# Shaping a nanobody against a peptidase M28 domain-containing protein

Target sequence: MTTKYILEGKTPKPVDNILEWGRWFETADRKVAYTKMWLDVNVSTVFLGLDHSFGRGTPILFETMIFGGKQDDYQERYHTWEEAEVGHKQACILSEGNFFEFLYTLLKVAFGPRAKKGD

Starting nanobody sequence: DVQLVESGGGLVQPGGSLRLSCAYSGSDFKIRDVDWYRQAPGKERELVAGIDYNRYKGADSTNYADSVKGRFTISRDSAKNTVYLQMNSLKPEDTAVYYCNAQEREPFSTLIYWGQGTQVTVSS

Structure prediction before any mutation:
Amino acid sequence: MTTKYILEGKTPKPVDNILEWGRWFETADRKVAYTKMWLDVNVSTVFLGLDHSFGRGTPILFETMIFGGKQDDYQERYHTWEEAEVGHKQACILSEGNFFEFLYTLLKVAFGPRAKKGD
Amino acid sequence: DVQLVESGGGLVQPGGSLRLSCAYSGSDFKIRDVDWYRQAPGKERELVAGIDYNRYKGADSTNYADSVKGRFTISRDSAKNTVYLQMNSLKPEDTAVYYCNAQEREPFSTLIYWGQGTQVTVSS
Repeated sequence: MTTKYILEGKTPKPVDNILEWGRWFETADRKVAYTKMWLDVNVSTVFLGLDHSFGRGTPILFETMIFGGKQDDYQERYHTWEEAEVGHKQACILSEGNFFEFLYTLLKVAFGPRAKKGD
Repeated sequence: DVQLVESGGGLVQPGGSLRLSCAYSGSDFKIRDVDWYRQAPGKERELVAGIDYNRYKGADSTNYADSVKGRFTISRDSAKNTVYLQMNSLKPEDTAVYYCNAQEREPFSTLIYWGQGTQVTVSS
């Protein structure tokens, strides 16, 4: 059962030796995409280097997460670099709602029908 | 820093049971993926079992190597930040140092942590 992988270009390659894997992992650029959104929300898509399917079927080696906002801890996983690129864009679209909700809330507080509290 | 501390190893007879614990701690970390590996003398470290917690969906997913499926059970106590490996029907070939491995995702990096290992010996 092969669970450790490195990247050659955009293609995952299995590696059985944990020291070889570790040396690669220490210095490799594993980033597929990274997007800094508004309000300290970040979308990050990376190569995991470990197969989360445990060798059952096509390896699951890529992951998008959202950090911050309503989708904090969002997680989706993919088999290929290309799927990860698509998934990254979808996660960015999902996270755009945080900015629009912030603007709506700000406008409601500033211009809403309610008077300021304590007046 | 994240710290992983394994415990629960020891000497047990064939057919016996042990429960390993992996306690993890550290400021502000969000551990989601915890795996157990083992390394027998002269062999490569191999994956035994893993538990992935998806906090967004609120669900755990577990996986096992074929050699331990049906005998070992991985579980999480999220209140204690601890992952357990219940090992039943132990065989001499389960003899190894067992290691806990965890991943922490940050916006700019993925950090991988290893525990120090705990020895499991299955012998008459």

The target is a peptidase M28 domain-containing protein, or possibly one domain of it, from a marine sediment metagenome. At the site, its strands mix nonpolar Val46, Met65 and Phe67 with charged Glu63 and Arg77. Trp21 and Phe25 lie on a helical stretch, and loops contribute Arg30, Leu48, His52, Asp72 and Asp73.

All structures and binding effects here come from computation, and none has been measured. Residues are numbered sequentially along each chain, without an antibody numbering scheme. Swaps are always in the binder, whose binding loops are CDR1, CDR2 and CDR3, and each candidate is built on the best design so far.

## The charged centre around target Glu63 and Arg77

Does swapping aspartate 33 to glutamate, aspartate 52 to asparagine and serine 109 to aspartate make a stronger binder? Asp33 in CDR1 and Asp52 in CDR2 both touch target His52 and form salt bridges with Arg77, while Ser109 in CDR3 has no regular partner.

No, predicted binding is about the same, and the starting design stays. Glu33 keeps the salt bridge, Asn52 trades its contacts for a hydrogen bond to target Gln75, and Asp109 pairs with target Arg30. Gains and losses may cancel.

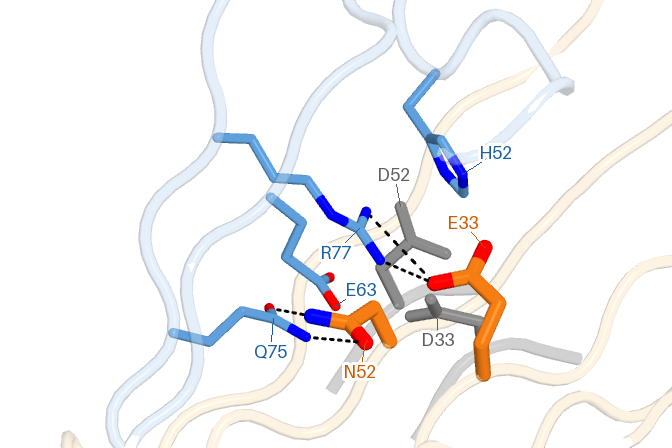
Aspartate 33 to glutamate and aspartate 52 to asparagine near target His52, Gln75 and Arg77, with old side chains gray, new ones orange and target residues blue. Each close-up shows one of several predicted models, with close polar atoms joined by dashes; some don't hold up in repeat predictions, and the text doesn't count them.

Does combining aspartate 33 to glutamate with arginine 105 to asparagine weaken binding? Asp33 meets target His52 and Arg77. Arg105 in CDR3 hydrogen-bonds to target Ser44, lies against Val46 and Met65, and forms a salt bridge with Glu63.

Yes, it is predicted to, and the swaps are dropped. Glu33 still pairs with target Arg77, but Asn105 only rests on target Met65 and Phe67. Losing arginine's reach and charge is a likely cause, though neither swap is tested alone.

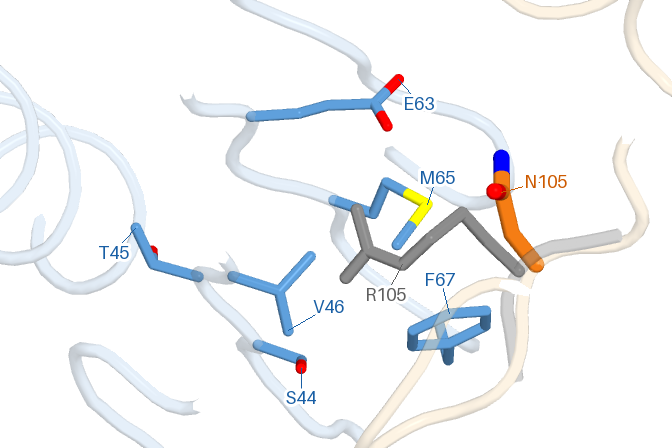
Arginine 105 to asparagine beside target Ser44, Glu63, Met65 and Phe67.

Is there an affinity gain from arginine 32 to histidine, aspartate 33 to glycine and arginine 105 to lysine? Both arginines pair with target Glu63 and touch Met65, Arg32 also bonds to target Gln75, and Asp33 pairs with target Arg77.

No, modelled affinity falls, so the starting design remains. Lys105 keeps the salt bridge but loses the hydrogen bonds to target Ser44. His32 retains only target Met65, and Gly33 has no lasting contact. A positive charge at 105 seems insufficient to offset these losses.

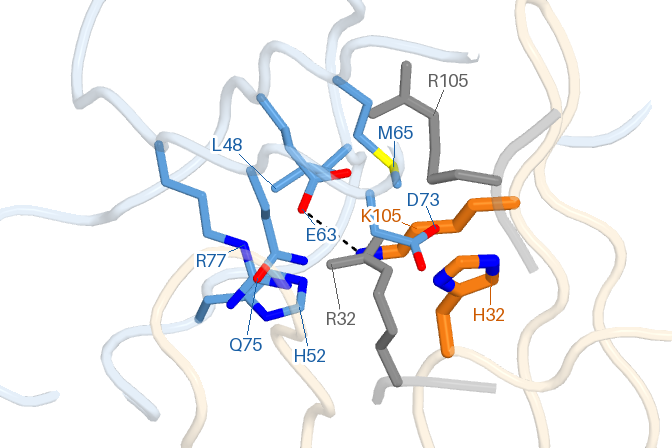
Arginine 105 to lysine and arginine 32 to histidine near target Glu63, Met65 and Arg77.

What does aspartate 52 to tyrosine do to binding? The aspartate hydrogen-bonds to target His52 and pairs with Arg77.

Binding is predicted to weaken, and the swap is discarded. Tyr52 leans on target Arg77 without either polar interaction. A bulky ring probably fits poorly in this polar spot.

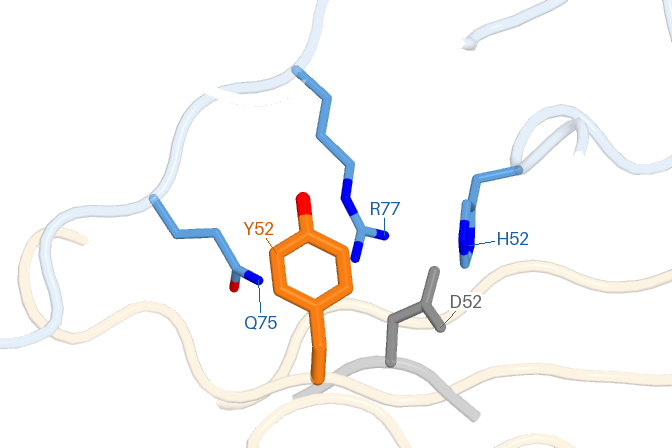
Aspartate 52 to tyrosine among target His52, Gln75 and Arg77.

Is a candidate with arginine 32 to asparagine, aspartate 52 to asparagine and phenylalanine 108 to leucine a stronger binder? Arg32 pairs with target Glu63 but sits near the similarly charged Arg77. Asp52 engages target His52 and Arg77, and Phe108 in CDR3 rests on target Tyr34.

Yes, it is predicted to be far stronger, and it becomes the best design so far. Asn32 only grazes the target, Asn52 bonds to target Gln75, and Leu108 stays on target Tyr34. Binder Asp33 and Gln103 gain hydrogen bonds to target His52. Relief of repulsion near target Arg77 may help, but the effects of the three swaps cannot be separated.

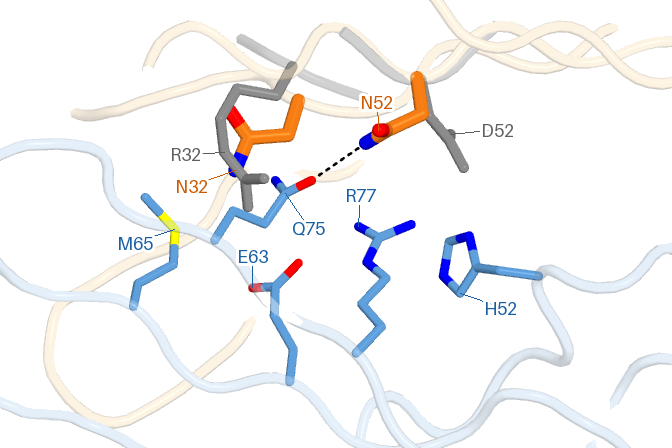
Arginine 32 to asparagine and aspartate 52 to asparagine near target Glu63, Gln75 and Arg77.

## The flanks around target Asp73 and Trp21

Do lysine 30 to arginine, isoleucine 31 to leucine and threonine 110 to alanine weaken binding? In CDR1, Lys30 pairs with target Asp72 and Asp73, while Ile31 has no steady partner. Thr110 in CDR3 bonds through its backbone to target Arg30.

No, computed binding looks unaffected, and the swaps are not kept. The new arginine preserves the salt bridges and adds target Met65, Leu31 stays unengaged, and Ala110 keeps the backbone bond. The chemistry that matters probably changes little.

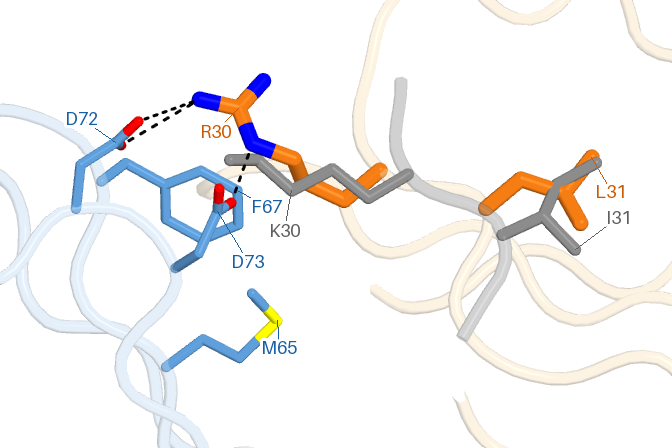
Lysine 30 to arginine and isoleucine 31 to leucine near target Met65, Asp72 and Asp73.

Is isoleucine 112 to tyrosine a swap that gains affinity? This CDR3 isoleucine lies against Trp21 and Phe25 on the target's helix.

Yes, predicted affinity improves, and the swap is carried forward. Tyr112 keeps those aromatic neighbours, reaches target Leu48 and Leu50, and hydrogen-bonds to the backbone of Leu48. The larger ring likely covers more of the nonpolar patch while its hydroxyl finds a partner, outweighing hydrogen bonds lost elsewhere to target His52 and Gln75.

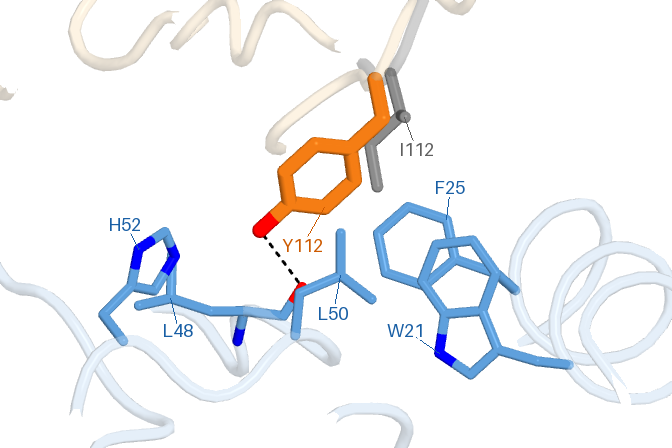
Isoleucine 112 to tyrosine beside target Trp21, Phe25, Leu48 and Leu50.

What consequence does tyrosine 56 to arginine have? This CDR2 tyrosine sits against target Gln71, Asp73 and Tyr74.

Modelled binding becomes far weaker, so the tyrosine stays. The arginine forms a salt bridge with target Glu76 but keeps only Tyr74 of the former partners, and binder Lys30 loses its bridge to target Asp73. This patch appears to value an uncharged, close-fitting side chain over an added charge pair.

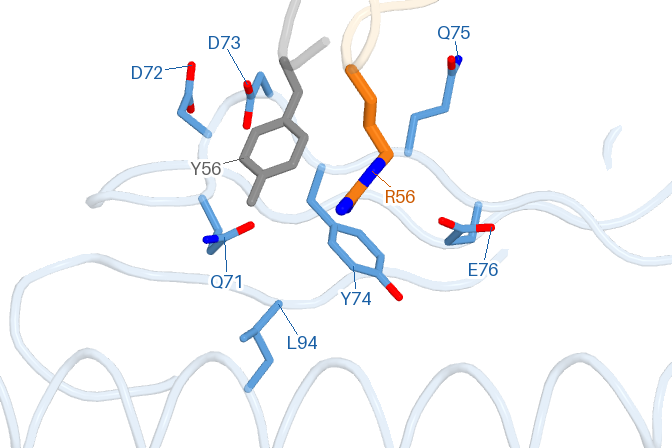
Tyrosine 56 to arginine near target Gln71, Asp73, Tyr74 and Glu76.

Do glutamate 106 to leucine and tyrosine 112 to asparagine give a stronger binder? Glu106 in CDR3 only brushes target Ser44 and Phe67, while Tyr112 spans target Trp21, Phe25, Leu48 and Leu50.

No, the prediction is weaker binding, and the candidate is set aside. Leu106 hardly reaches target Phe67, and Asn112 holds no steady contact. Uncovering the nonpolar patch is the likelier explanation, although both swaps could contribute.

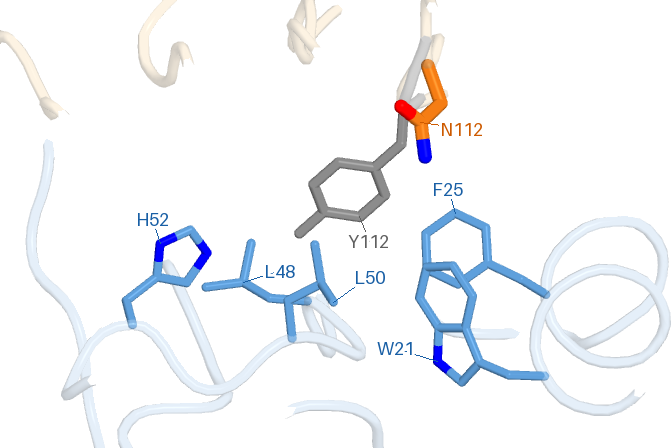
Tyrosine 112 to asparagine beside target Trp21, Phe25, Leu48 and Leu50.

## The strands and their neighbouring loops

Does swapping glycine 50 to valine and asparagine 52 to glycine weaken binding? In CDR2, Gly50 skims target Phe54 and Asn52 bonds to target Gln75.

No, binding is expected to stay about level, and neither swap is kept. Val50 settles against target His52 and Phe54, while Gly52 loses contact. The added packing may compensate for the missing hydrogen bond.

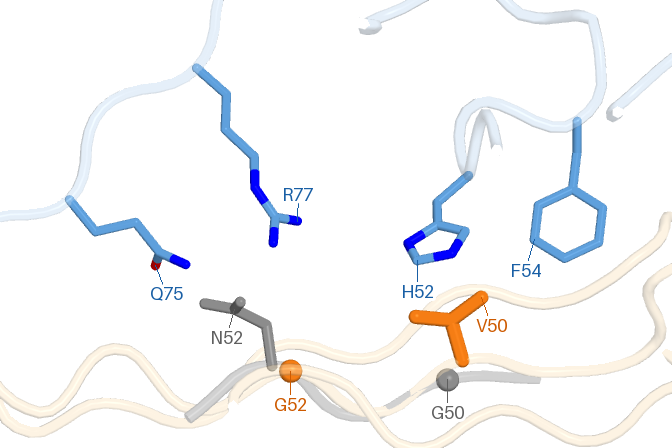
Glycine 50 to valine and asparagine 52 to glycine near target His52, Phe54 and Gln75.

Does affinity rise with tyrosine 56 to tryptophan, threonine 110 to tyrosine and tyrosine 112 to proline? Tyr56 covers target Gln71, Asp73 and Tyr74, Thr110 now touches target Val46 and Leu48, and Tyr112 links the target's helix to its Leu48 loop.

No, predicted affinity drops sharply, and the swaps are rejected. Tyr110 adds a hydrogen bond to target Glu63, but Trp56 loses target Asp73 and Pro112 loses target Leu48 and Leu50. Proline's short reach and constrained backbone may hurt, though the other swaps could share responsibility.

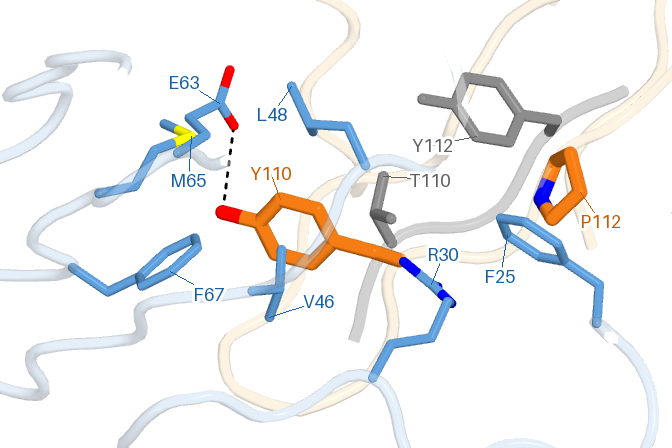
Threonine 110 to tyrosine and tyrosine 112 to proline near target Phe25, Leu48 and Glu63.

How do glutamate 106 to leucine and proline 107 to isoleucine affect binding? Glu106 scarcely meets the target, while Pro107 rests on target Phe67 and bonds through its backbone to target Ser44.

Computed binding is essentially unchanged, so the best design so far stands. Ile107 keeps those contacts and adds target Tyr34 and Asn42, while Leu106 stays peripheral. Losses elsewhere, including binder Lys30 against target Phe67, may offset the gain.

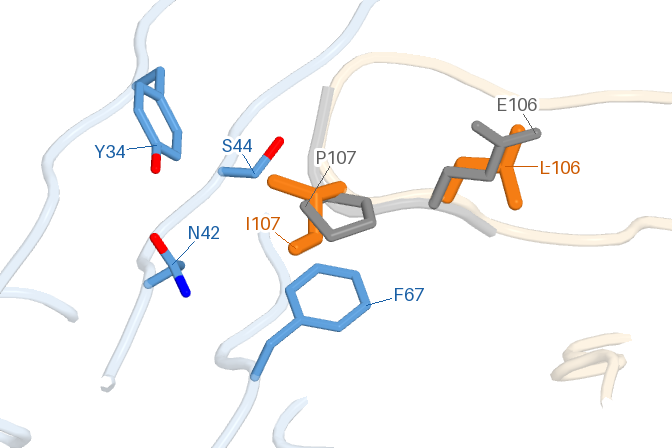
Proline 107 to isoleucine and glutamate 106 to leucine near target Tyr34, Asn42 and Phe67.

Is the binder stronger with aspartate 33 to glutamate and tyrosine 56 to leucine? Asp33 meets target His52 and Arg77, and Tyr56 lies on target Gln71, Asp73 and Tyr74.

No, it is predicted to be roughly equivalent and is not adopted. Glu33 keeps the salt bridge and bonds to target His52. Leu56 retains the tyrosine's partners, which suggests that a nonpolar side chain can serve here without a ring.

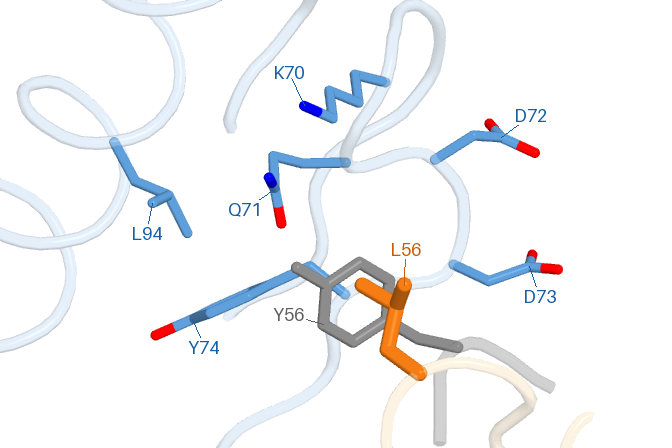
Tyrosine 56 to leucine beside target Gln71, Asp73 and Tyr74.

Does glutamate 106 to arginine weaken binding? The glutamate makes only glancing contact with target Ser44 and Phe67.

No, modelled binding looks unaffected, and the glutamate stays. Arg106 is just as loosely engaged, which probably explains why reversing the charge matters so little.

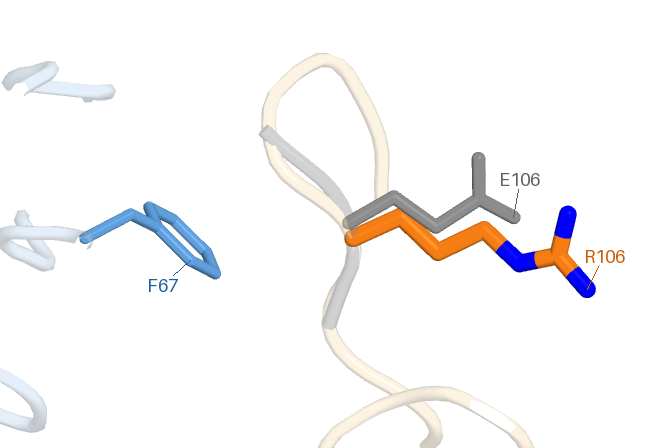
Glutamate 106 to arginine near target Phe67.

Do asparagine 52 to glutamate and tyrosine 53 to phenylalanine gain affinity? Both CDR2 residues hydrogen-bond to target Gln75, Tyr53 through its backbone.

No, predicted affinity is about the same, and the pair is left behind. Glu52 keeps its bond and adds a salt bridge to target Arg77, while Phe53 only brushes target Gln75. The cost of stripping water from a new charge may cancel its attraction.

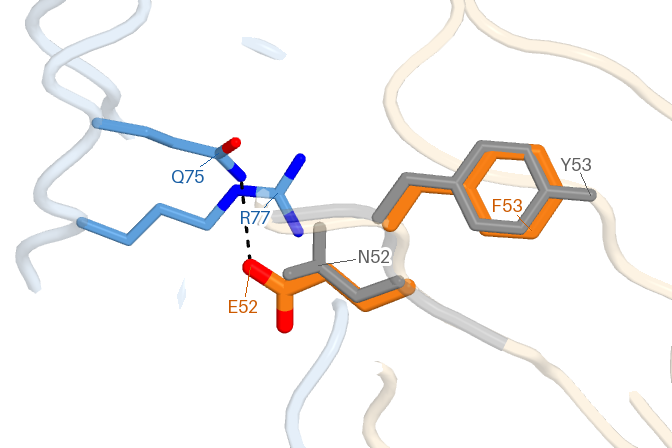
Asparagine 52 to glutamate and tyrosine 53 to phenylalanine beside target Gln75 and Arg77.

What follows from aspartate 33 to tyrosine and arginine 105 to glycine? Asp33 pairs with target Arg77, and Arg105 engages target Ser44, Val46, Glu63 and Met65.

Binding is computed to weaken, and the swaps are dropped. Tyr33 bonds to target Glu63 and lies against Gln75 and Arg77, while Gly105 makes almost no contact. The ring apparently cannot replace the lost salt bridges and the hold on target Ser44.

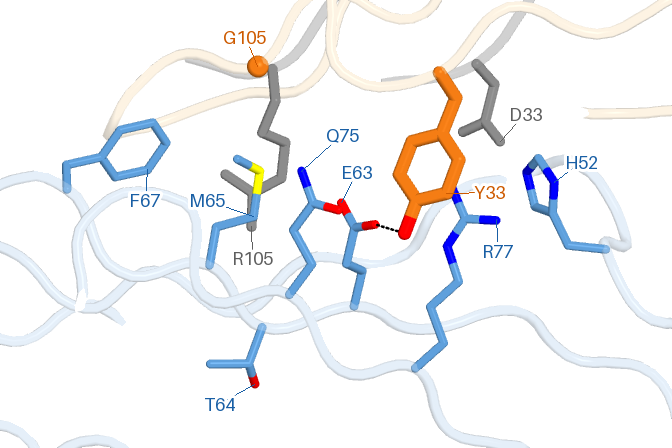
Arginine 105 to glycine and aspartate 33 to tyrosine near target Glu63, Met65 and Arg77.

## CDR3 beside target Arg30 and Val46

Do serine 109 to aspartate and threonine 110 to valine make a stronger binder? Ser109 now hydrogen-bonds to target Arg30, as does the backbone of Thr110, whose side chain touches target Val46 and Leu48.

Yes, predicted binding is stronger, and both swaps are kept. Asp109 forms a salt bridge with target Arg30, and Val110 preserves the threonine's contacts. Charge pairing and a methyl in place of a hydroxyl beside nonpolar residues could each help, but neither is tested alone.

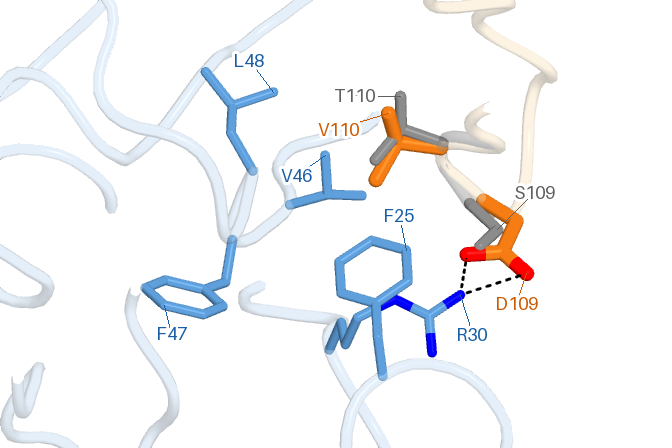
Threonine 110 to valine and serine 109 to aspartate near target Arg30, Val46 and Leu48.

Do arginine 105 to aspartate, proline 107 to threonine and valine 110 to histidine weaken binding? Arg105 holds target Ser44 and Glu63, Pro107 rests on target Phe67, and Val110 covers target Val46 and Leu48.

Yes, predicted binding is far weaker, and the candidate is discarded. The binder cannot be placed reliably, so there are no new contacts to explain the result. Repulsion between Asp105 and target Glu63 is one possibility.

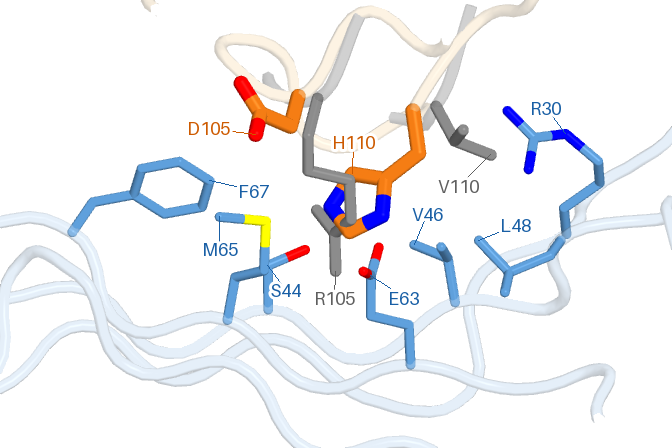
Valine 110 to histidine and arginine 105 to aspartate near target Val46, Leu48 and Glu63.

## The whole interface

The best design overall carries arginine 32 to asparagine, aspartate 52 to asparagine, phenylalanine 108 to leucine, serine 109 to aspartate, threonine 110 to valine and isoleucine 112 to tyrosine. Its interface is modelled with confidence, and it is predicted to bind far better than the starting design.

Final sequence: DVQLVESGGGLVQPGGSLRLSCAYSGSDFKINDVDWYRQAPGKERELVAGINYNRYKGADSTNYADSVKGRFTISRDSAKNTVYLQMNSLKPEDTAVYYCNAQEREPLDVLYYWGQGTQVTVSS

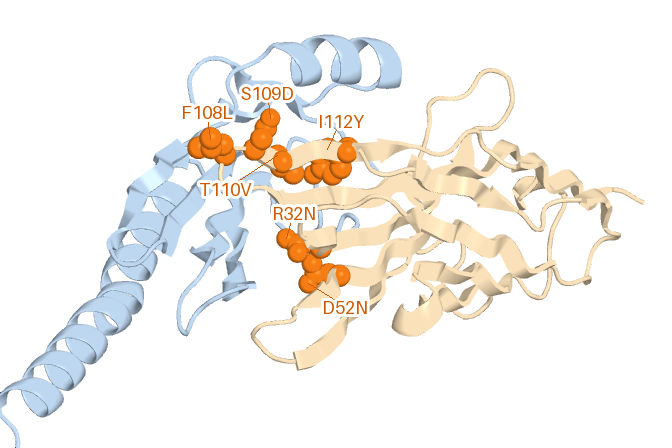
The final complex, with the target pale blue, the binder pale orange and side chains that differ from the start as orange spheres.

The predictions favor a CDR3 with tyrosine at 112, covering target Trp21, Phe25, Leu48 and Leu50, and arginine at 105, reaching target Ser44 and Glu63. They also favor aspartate at 109 together with valine at 110, facing target Arg30, Val46 and Leu48.

In the other loops, the favored pattern is a positive residue at binder position 30, an acid at 33, and tyrosine or perhaps leucine at 56. Asparagines at 32 and 52 and leucine at 108 are supported as a group, while position 106 appears tolerant.

The predictions argue against tyrosine at binder position 52 and arginine at 56. On the less direct evidence of combined swaps, they also discourage shrinking Tyr112 or replacing Arg105.